# Side-chain swaps in a minibinder against a Mycobacterium SRPBCC family protein

Target, an SRPBCC family protein from Mycobacterium: MDTDAVMQHQIGGTMTDQNAEAVDPSIFTTHPHRLVFEALIAAPVEKVFDAVAAHPETWHRWYPMVGKNCRYTTPPPHGVGSERYITSFGWTIRERIIVWDEPNRWAFYVLPGQLPGQAFAEDYRFEPAEGKTRFTWTVAIEGSRAAHFGMSITGGPVFRRAATRLERELTTKSA

Starting minibinder: DISFYFFYNRRKGGRTNVTIYFFDENGKFKAKFPFSFDEDDDDDLFRFVASAFEAYEEVLRRR

Predicted complex (target, then binder):
């Protein structure tokens, strides 16, 4: 049903961590403040998906500014409803998985109360492209113009760097 | 409220150039800030991120 419209009727501000419902995956096609970044990776979709979705502990090797202490905090098997935490810029942020459509799509949102006054969600898509993977990152941001500015300006370079390093990880068996 | 526009211009040899243009809520030009950084150098990328936020804050302080 139309849950997003119902949540917009809550008076007193944004969708809060109090009584907040799980973020619906439709946010990545309907949210007015979305940023989309794309790269090609010379590896099969299955390998790209596995590296991105299943192994948060390895992100520090390829994603700029991500720390070593990243892991799922819920027991396996991982899927929709799993939670993980990541470390970035010295902050630890908790996330809940809302899409696990292996090997095509993986998405999550930042749990309420982690980023005061902000809502943040990410959608990763993996499409075959002539022996490579079209790797697409969509970010939905609500609440902060500064966060939107920062992601708008830096997201492209950061994502391109991440994709290049991930490709190297998947094609050269670096230690 | 401030709006912004930017264009990346990548040169041979790996450096990325970008100029960020800032406008007020009426669309009137306020400022522009050029940047140059190496996307393949994590420290340089971080410095670009920090410098871009400093520019944003500078524009907010202006009337």
């Amino acid at each position: 049903m139309d849950t997003d419209a119902v949540m917009q009727h809550q008076i007193g501000g944004t969708m809060t961590d109090q009584n907040a419902e799980a973020v619906d995956p439709s946010i990545f096609t309907t949210h007015p403040h979305r940023l989309v970044f794309e790269a090609l990776i010379a590896a099969p979709v299955e390998k790209v998906f596995d590296a991105v979705a299943a192994h948060p502990e390895t992100w520090h090797r390829w994603y700029p500014m991500v720390g070593k202490n990243c892991r799922y905090t819920t027991p396996p098997p991982h899927g929709v409803g799993s939670e993980r935490y990541i470390t970035s810029f010295g902050w630890t942020i908790r996330e809940r998985i809302i899409v696990w459509d292996e090997p095509n799509r993986w998405a999550f949102y930042v749990l309420p109360g982690q980023l005061p006054g902000q809502a943040f969600a990410e959608d990763y898509r993996f499409e075959p492209a002539e022996g490579k993977t079209r790797f697409t990152w969509t970010v939905a941001i609500e609440g902060s113009r500064a966060a939107h500015f920062g992601m708008s300006i830096t997201g492209g370079p950061v994502f391109r760097r991440a994709a290049t390093r991930l490709e190297r990880e998947l094609t050269t068996k670096s230690a | 409220d401030i709006s912004f526009y930017f264009f990346y211009n990548r040169r041979k040899g790996g450096r990325t150039n970008v100029t960020i243009y800032f406008f007020d809520e009426n669309g009137k030009f306020k400022a522009k800030f050029p940047f140059s950084f190496d996307e393949d150098d994590d420290d340089d990328l971080f410095r670009f991120v920090a410098s871009a936020f400093e520019a944003y804050e500078e524009v907010l302080r202006r009337r």

All structures and binding effects described here are computed, not measured.

## I20M

Methionine replaces binder I20, a strand 2 residue that rests against target F149 and I153. The mutant ranks far worse than the starting design, which remains the parent. It cannot be placed reliably on the target, so its contacts are unknown. A branched isoleucine may fit this hydrophobic patch better than a longer, flexible chain.

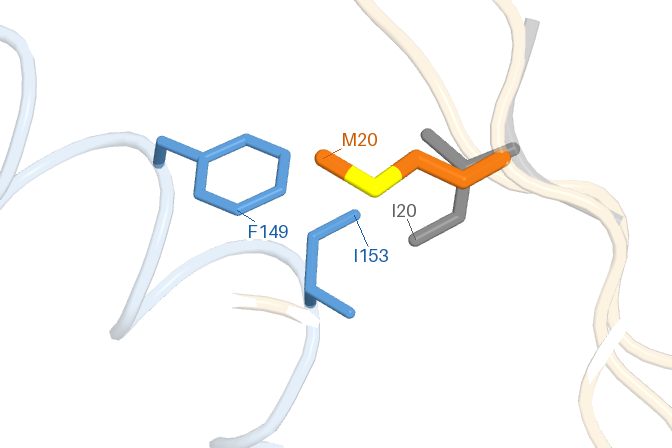
I20M laid onto the parent's pose beside target F149 and I153, with the old side chain gray, the new one orange and target residues blue. Only one of the repeated predictions is pictured each time, with dashes for its possible hydrogen bonds; the discussion ignores those that don't recur across predictions.

## F46L

On the binder's helix, F46 contacts target M65 and F89 and is swapped for leucine. Predicted binding is essentially unchanged, and the parent is kept. L46 reaches the same two residues, suggesting that a smaller hydrophobic group suffices in this background.

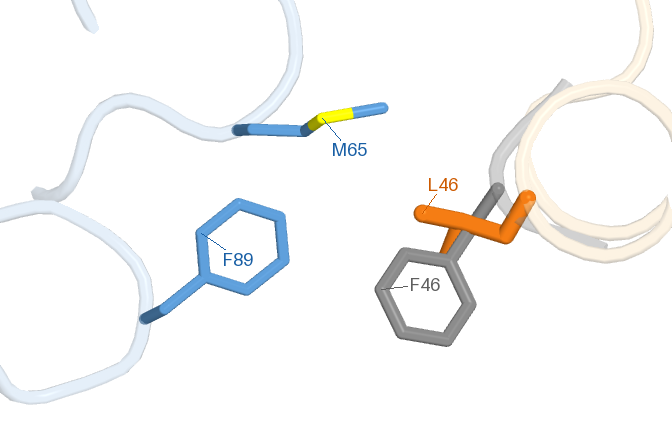
F46L with target M65 and F89.

## D42Y

This swap puts tyrosine in place of D42, a binder helix residue that forms salt bridges with target R161 and R165. It is computed to be unfavorable and is dropped. No dependable binding mode emerges, but a neutral ring would give up the charge pairing with both arginines, a plausible cause.

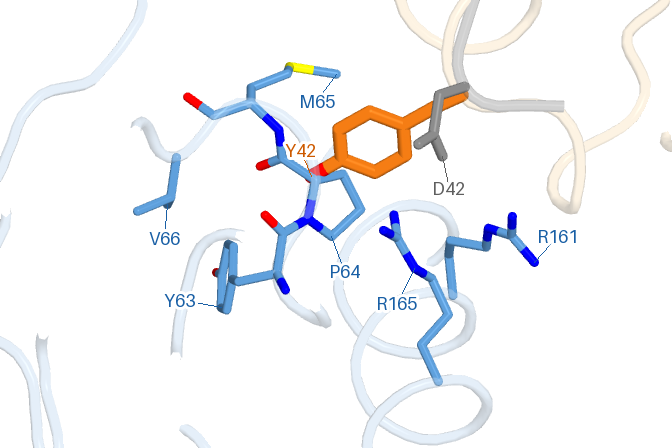
D42Y laid onto the parent's pose, near target P64, M65, R161 and R165.

## F6H

Binder F6, on strand 1, lies against target S152 and I153 and becomes histidine. The modelled interface improves, and this mutant becomes the parent. H6 retains only the contact with I153, while binder L45 gains one with target R161 and binder V49 one with target M65. The smaller, more polar ring may let the binder's helix settle more closely against the target.

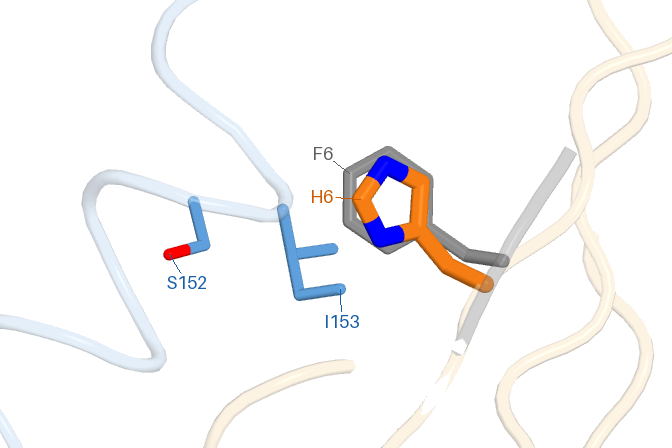
F6H with target S152 and I153.

## D40N

Asparagine replaces D40, a binder loop residue whose backbone hydrogen-bonds to target R161. The mutant ranks level with the parent and is not adopted. The hydrogen bond persists, as expected for an interaction made by the main chain.

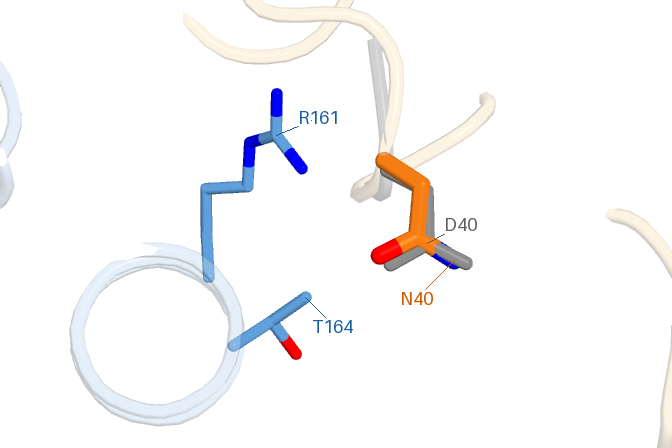
D40N near target R161 and T164, with the parent laid onto the mutant's pose.

## R63A

The binder's C-terminal R63, which has no lasting contact with the target, is shortened to alanine. The swap is computed to be neutral, so the parent stands. A63 also stays clear of the target, which probably explains the indifference.

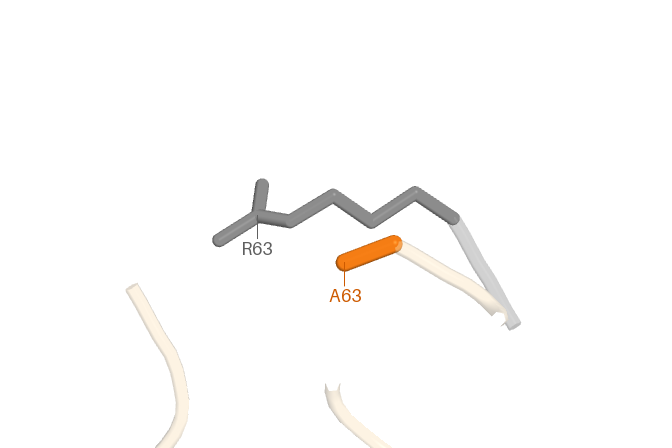
R63A, with no target residue near enough to draw.

## F46L on the H6 parent

Leucine again replaces binder F46, which in the current parent touches only target M65. Here the swap is predicted to weaken binding and is discarded. L46 has no stable partner, binder F4 loses target S152 and I153, and binder H6 loses I153. Since the same swap is neutral in the starting design, the ring's extra reach may matter only in the way the H6 parent sits.

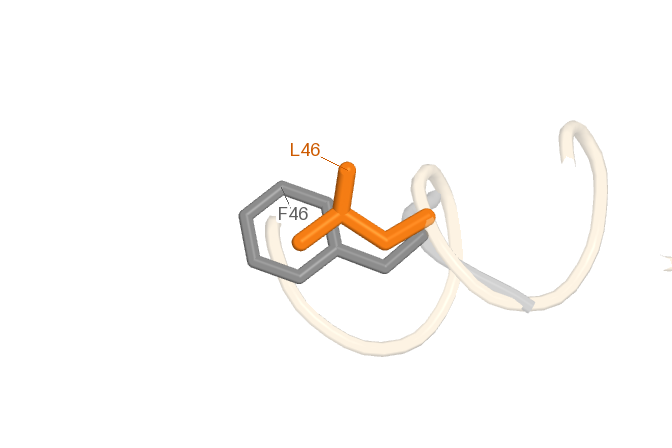
F46L with the parent laid onto the mutant's pose and no target residue near enough to draw.

## F22S, L45Y and Y56L

Three binder residues change together. F22 on strand 2 touches target F149; on the helix, L45 meets target P64, P157, V158 and R161, and Y56 meets target A146 and F149. The modelled interface deteriorates sharply, and the parent is retained. The mutant has no well-defined placement. Removing two rings from around F149 and crowding the leucine's site could each contribute, but their effects cannot be separated.

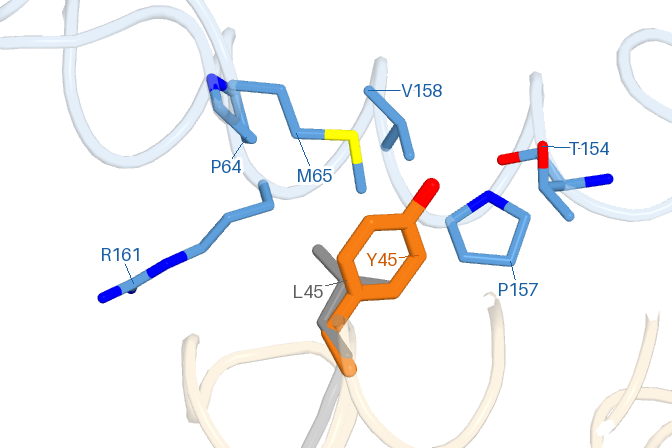
L45Y laid onto the parent's pose, among target P64, M65, T154, P157, V158 and R161.

## D40A

Binder D40, with its backbone hydrogen bond to target R161, is cut back to alanine. Predicted binding holds steady, and the parent is unchanged. A40 makes the same bond. Together with D40N, this suggests that the backbone matters more here than the carboxylate.

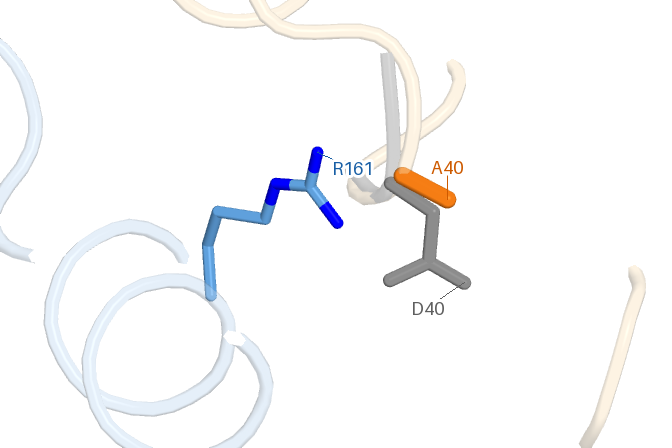
D40A with target R161.

## V49I

In the binder's helix, V49 sits against target M65 and T154, and isoleucine lengthens it by one carbon. The mutant ranks worse and is set aside. I49 keeps T154 but loses M65, and the binder shifts. Binder F7 now meets target S152 and I153, binder F4 leaves target F149 and S152, and binder D1 loses its salt bridge to target R145. Binder R11 also approaches the like-charged target R160. In this background, the added bulk seems to push the binder into a poorer position.

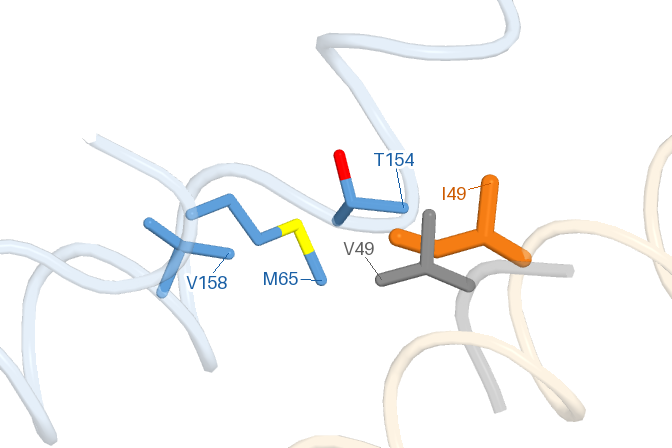
V49I with target M65, T154 and V158.

## Y21W

Tryptophan replaces binder Y21, a strand 2 residue without a consistent target contact. The swap is predicted to diminish binding greatly and is not kept. W21 does not engage the target either, yet binder F4 and H6 both lose target I153. The larger ring may disturb the binder's own sheet, although the contacts alone do not explain so large an effect.

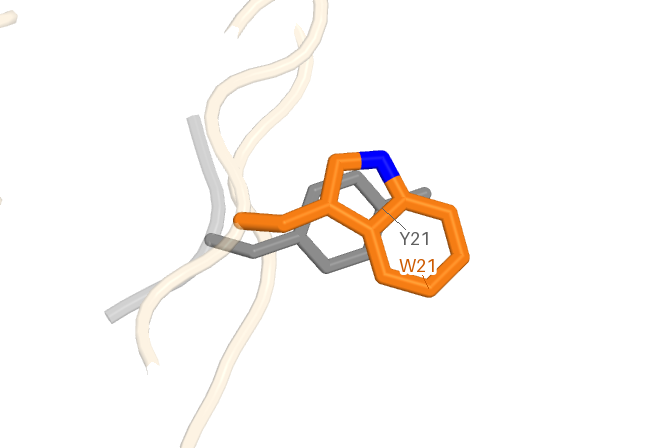
Y21W, with no target residue within drawing distance.

## D1Q, V49I and A52V

This mutant alters the binder's N-terminal D1, which lies against target R145 and forms a salt bridge with it. It also enlarges two binder helix residues: V49, against target M65 and T154, and A52, against target F149. The combination is predicted to strengthen binding, and all three swaps join F6H in the new parent.

Q1 only grazes R145, I49 holds just T154, and binder F48 loses target I153. V52, however, spans target F149, I153 and T154. This broader coverage is a candidate explanation, given that V49I alone is unfavorable, but the mutant does not isolate any one swap.

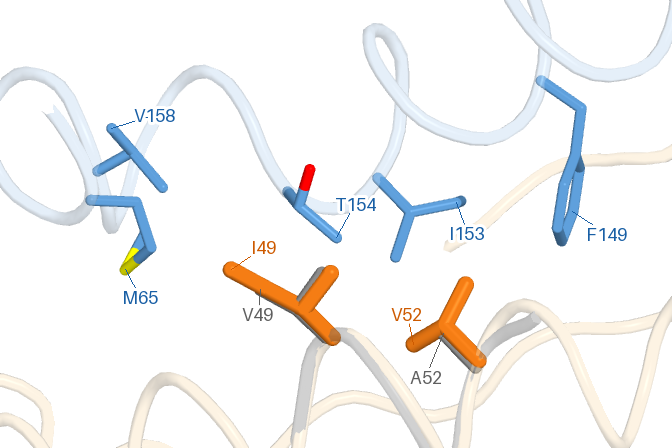
V49I and A52V with target M65, F149, I153, T154 and V158.

## I20D, D40Y and F46W

The swaps affect binder I20, which contacts target F149 and I153; binder D40, whose backbone bonds to target R161; and binder F46, which in this parent meets target M65 and F89. Together they are computed to be highly unfavorable, and none is carried forward. The bound arrangement is too uncertain to assign contacts. A charge facing the hydrophobic patch is a likely liability, though either bulky aromatic could add to the loss.

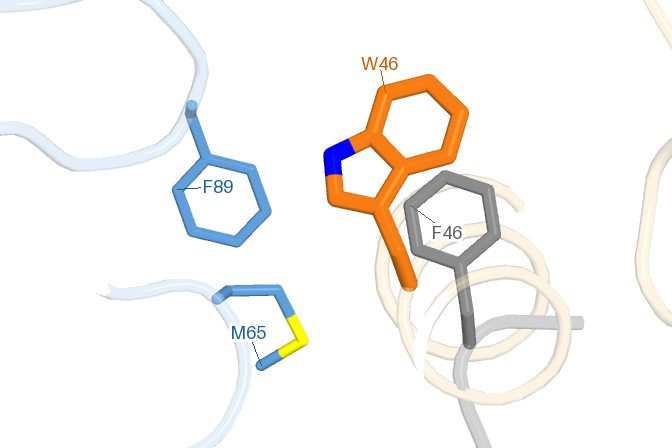
F46W with target M65 and F89.

## Q1H

Histidine replaces binder Q1, which only brushes target R145. The ranking stays about the same, and the parent keeps glutamine. H1 both leans on R145 and hydrogen-bonds to it. These contacts bring no evident gain, perhaps because a mobile chain end makes a poor anchor.

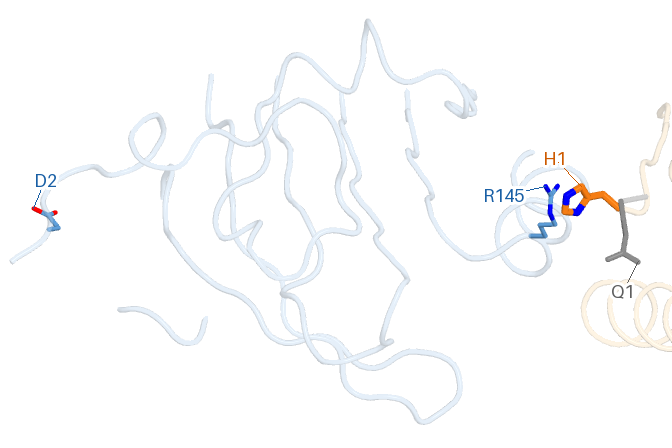
Q1H with target D2 and R145.

## Q1I, F48Y and I49T

Binder Q1, in faint contact with target R145, changes along with binder helix residues F48 and I49, both against target T154. The mutant ranks far below the parent, which is retained. I1 remains marginal, Y48 and T49 still touch T154, and Y48 adds a hydrogen bond to the backbone of target I153. These contacts do not account for the decline. One possibility is the cost of burying hydroxyl groups in a largely nonpolar interface.

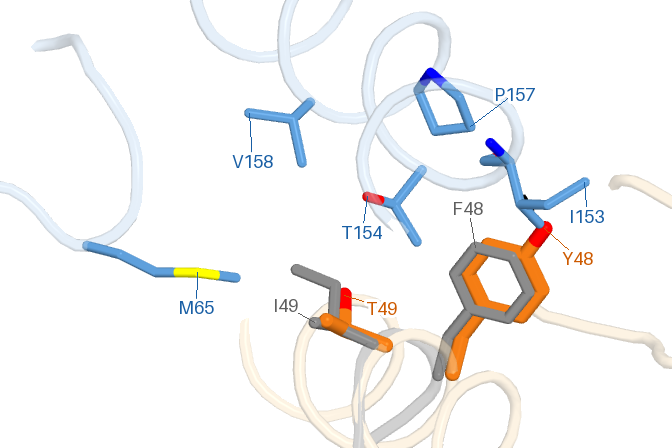
I49T and F48Y with target M65, I153, T154, P157 and V158.

## V52A

Binder V52, which covers target F149, I153 and T154, reverts to alanine. The reversion is predicted to weaken binding markedly, so valine stays. A52 scarcely reaches F149 and I153. Binder F48 and F53 pick up target I153 and F149, respectively, but binder L45 loses target P64 and binder F46 loses target F89. This single swap shows that the parent depends on V52, probably because its methyl groups fill space against the target helix.

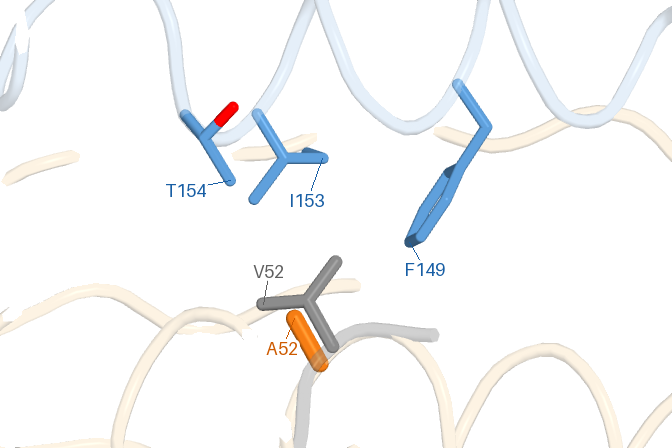
V52A with target F149, I153 and T154.

## N9E

Glutamate replaces binder N9, a strand 1 residue with no persistent target contact. The swap is predicted to boost binding, and the mutant becomes the parent. E9 forms a salt bridge with target R160. Binder Y5 takes over target F149, S152 and I153 from binder F4, with a hydrogen bond to S152. The new charge pair may hold strand 1 in a different alignment along the target helix.

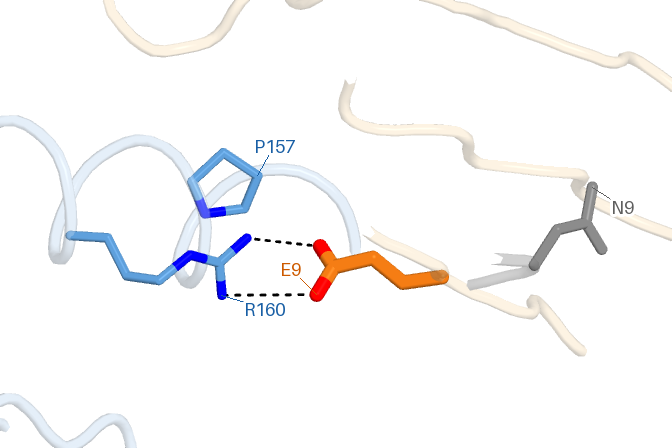
N9E near target P157 and R160, with the previous parent laid onto the mutant's pose.

## The design with D1Q, F6H, N9E, V49I and A52V

The best design carries these five swaps, ranks far better than the starting minibinder and has a confidently predicted interface.

Its sequence: QISFYHFYERRKGGRTNVTIYFFDENGKFKAKFPFSFDEDDDDDLFRFIASVFEAYEEVLRRR

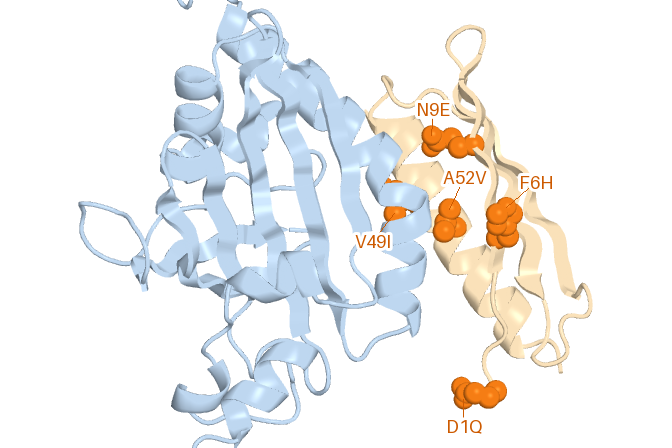
The whole final complex, with the target pale blue, the binder pale orange and side chains that differ from the start as orange spheres.

## What the predictions favor

The predictions favor hydrophobic cover for the target helix around F149, I153 and T154. Binder Y5, F7, I20 and F22 supply it from the sheet, and F48, I49, V52, F53 and Y56 from the helix. Single swaps support isoleucine over methionine at position 20 and valine over alanine at 52, whereas isoleucine at 49 is accepted only alongside other swaps. Binder L45 and F46 extend the nonpolar surface to target P64 and M65, with phenylalanine the safer choice at 46.

Target R160, R161 and R165 are best matched by acidic side chains: binder E9 and E39 pair with R160, and binder D42 with the other two. Binder position 40 bonds through its backbone and tolerates asparagine or alanine, and single swaps at the chain ends make little difference.

The changes to avoid are tyrosine at binder position 42 and tryptophan at 21, even though the latter lies outside the interface. Polar or charged groups in the hydrophobic face, and removal of the rings around target F149, also appear unfavorable, although that evidence comes only from combined swaps.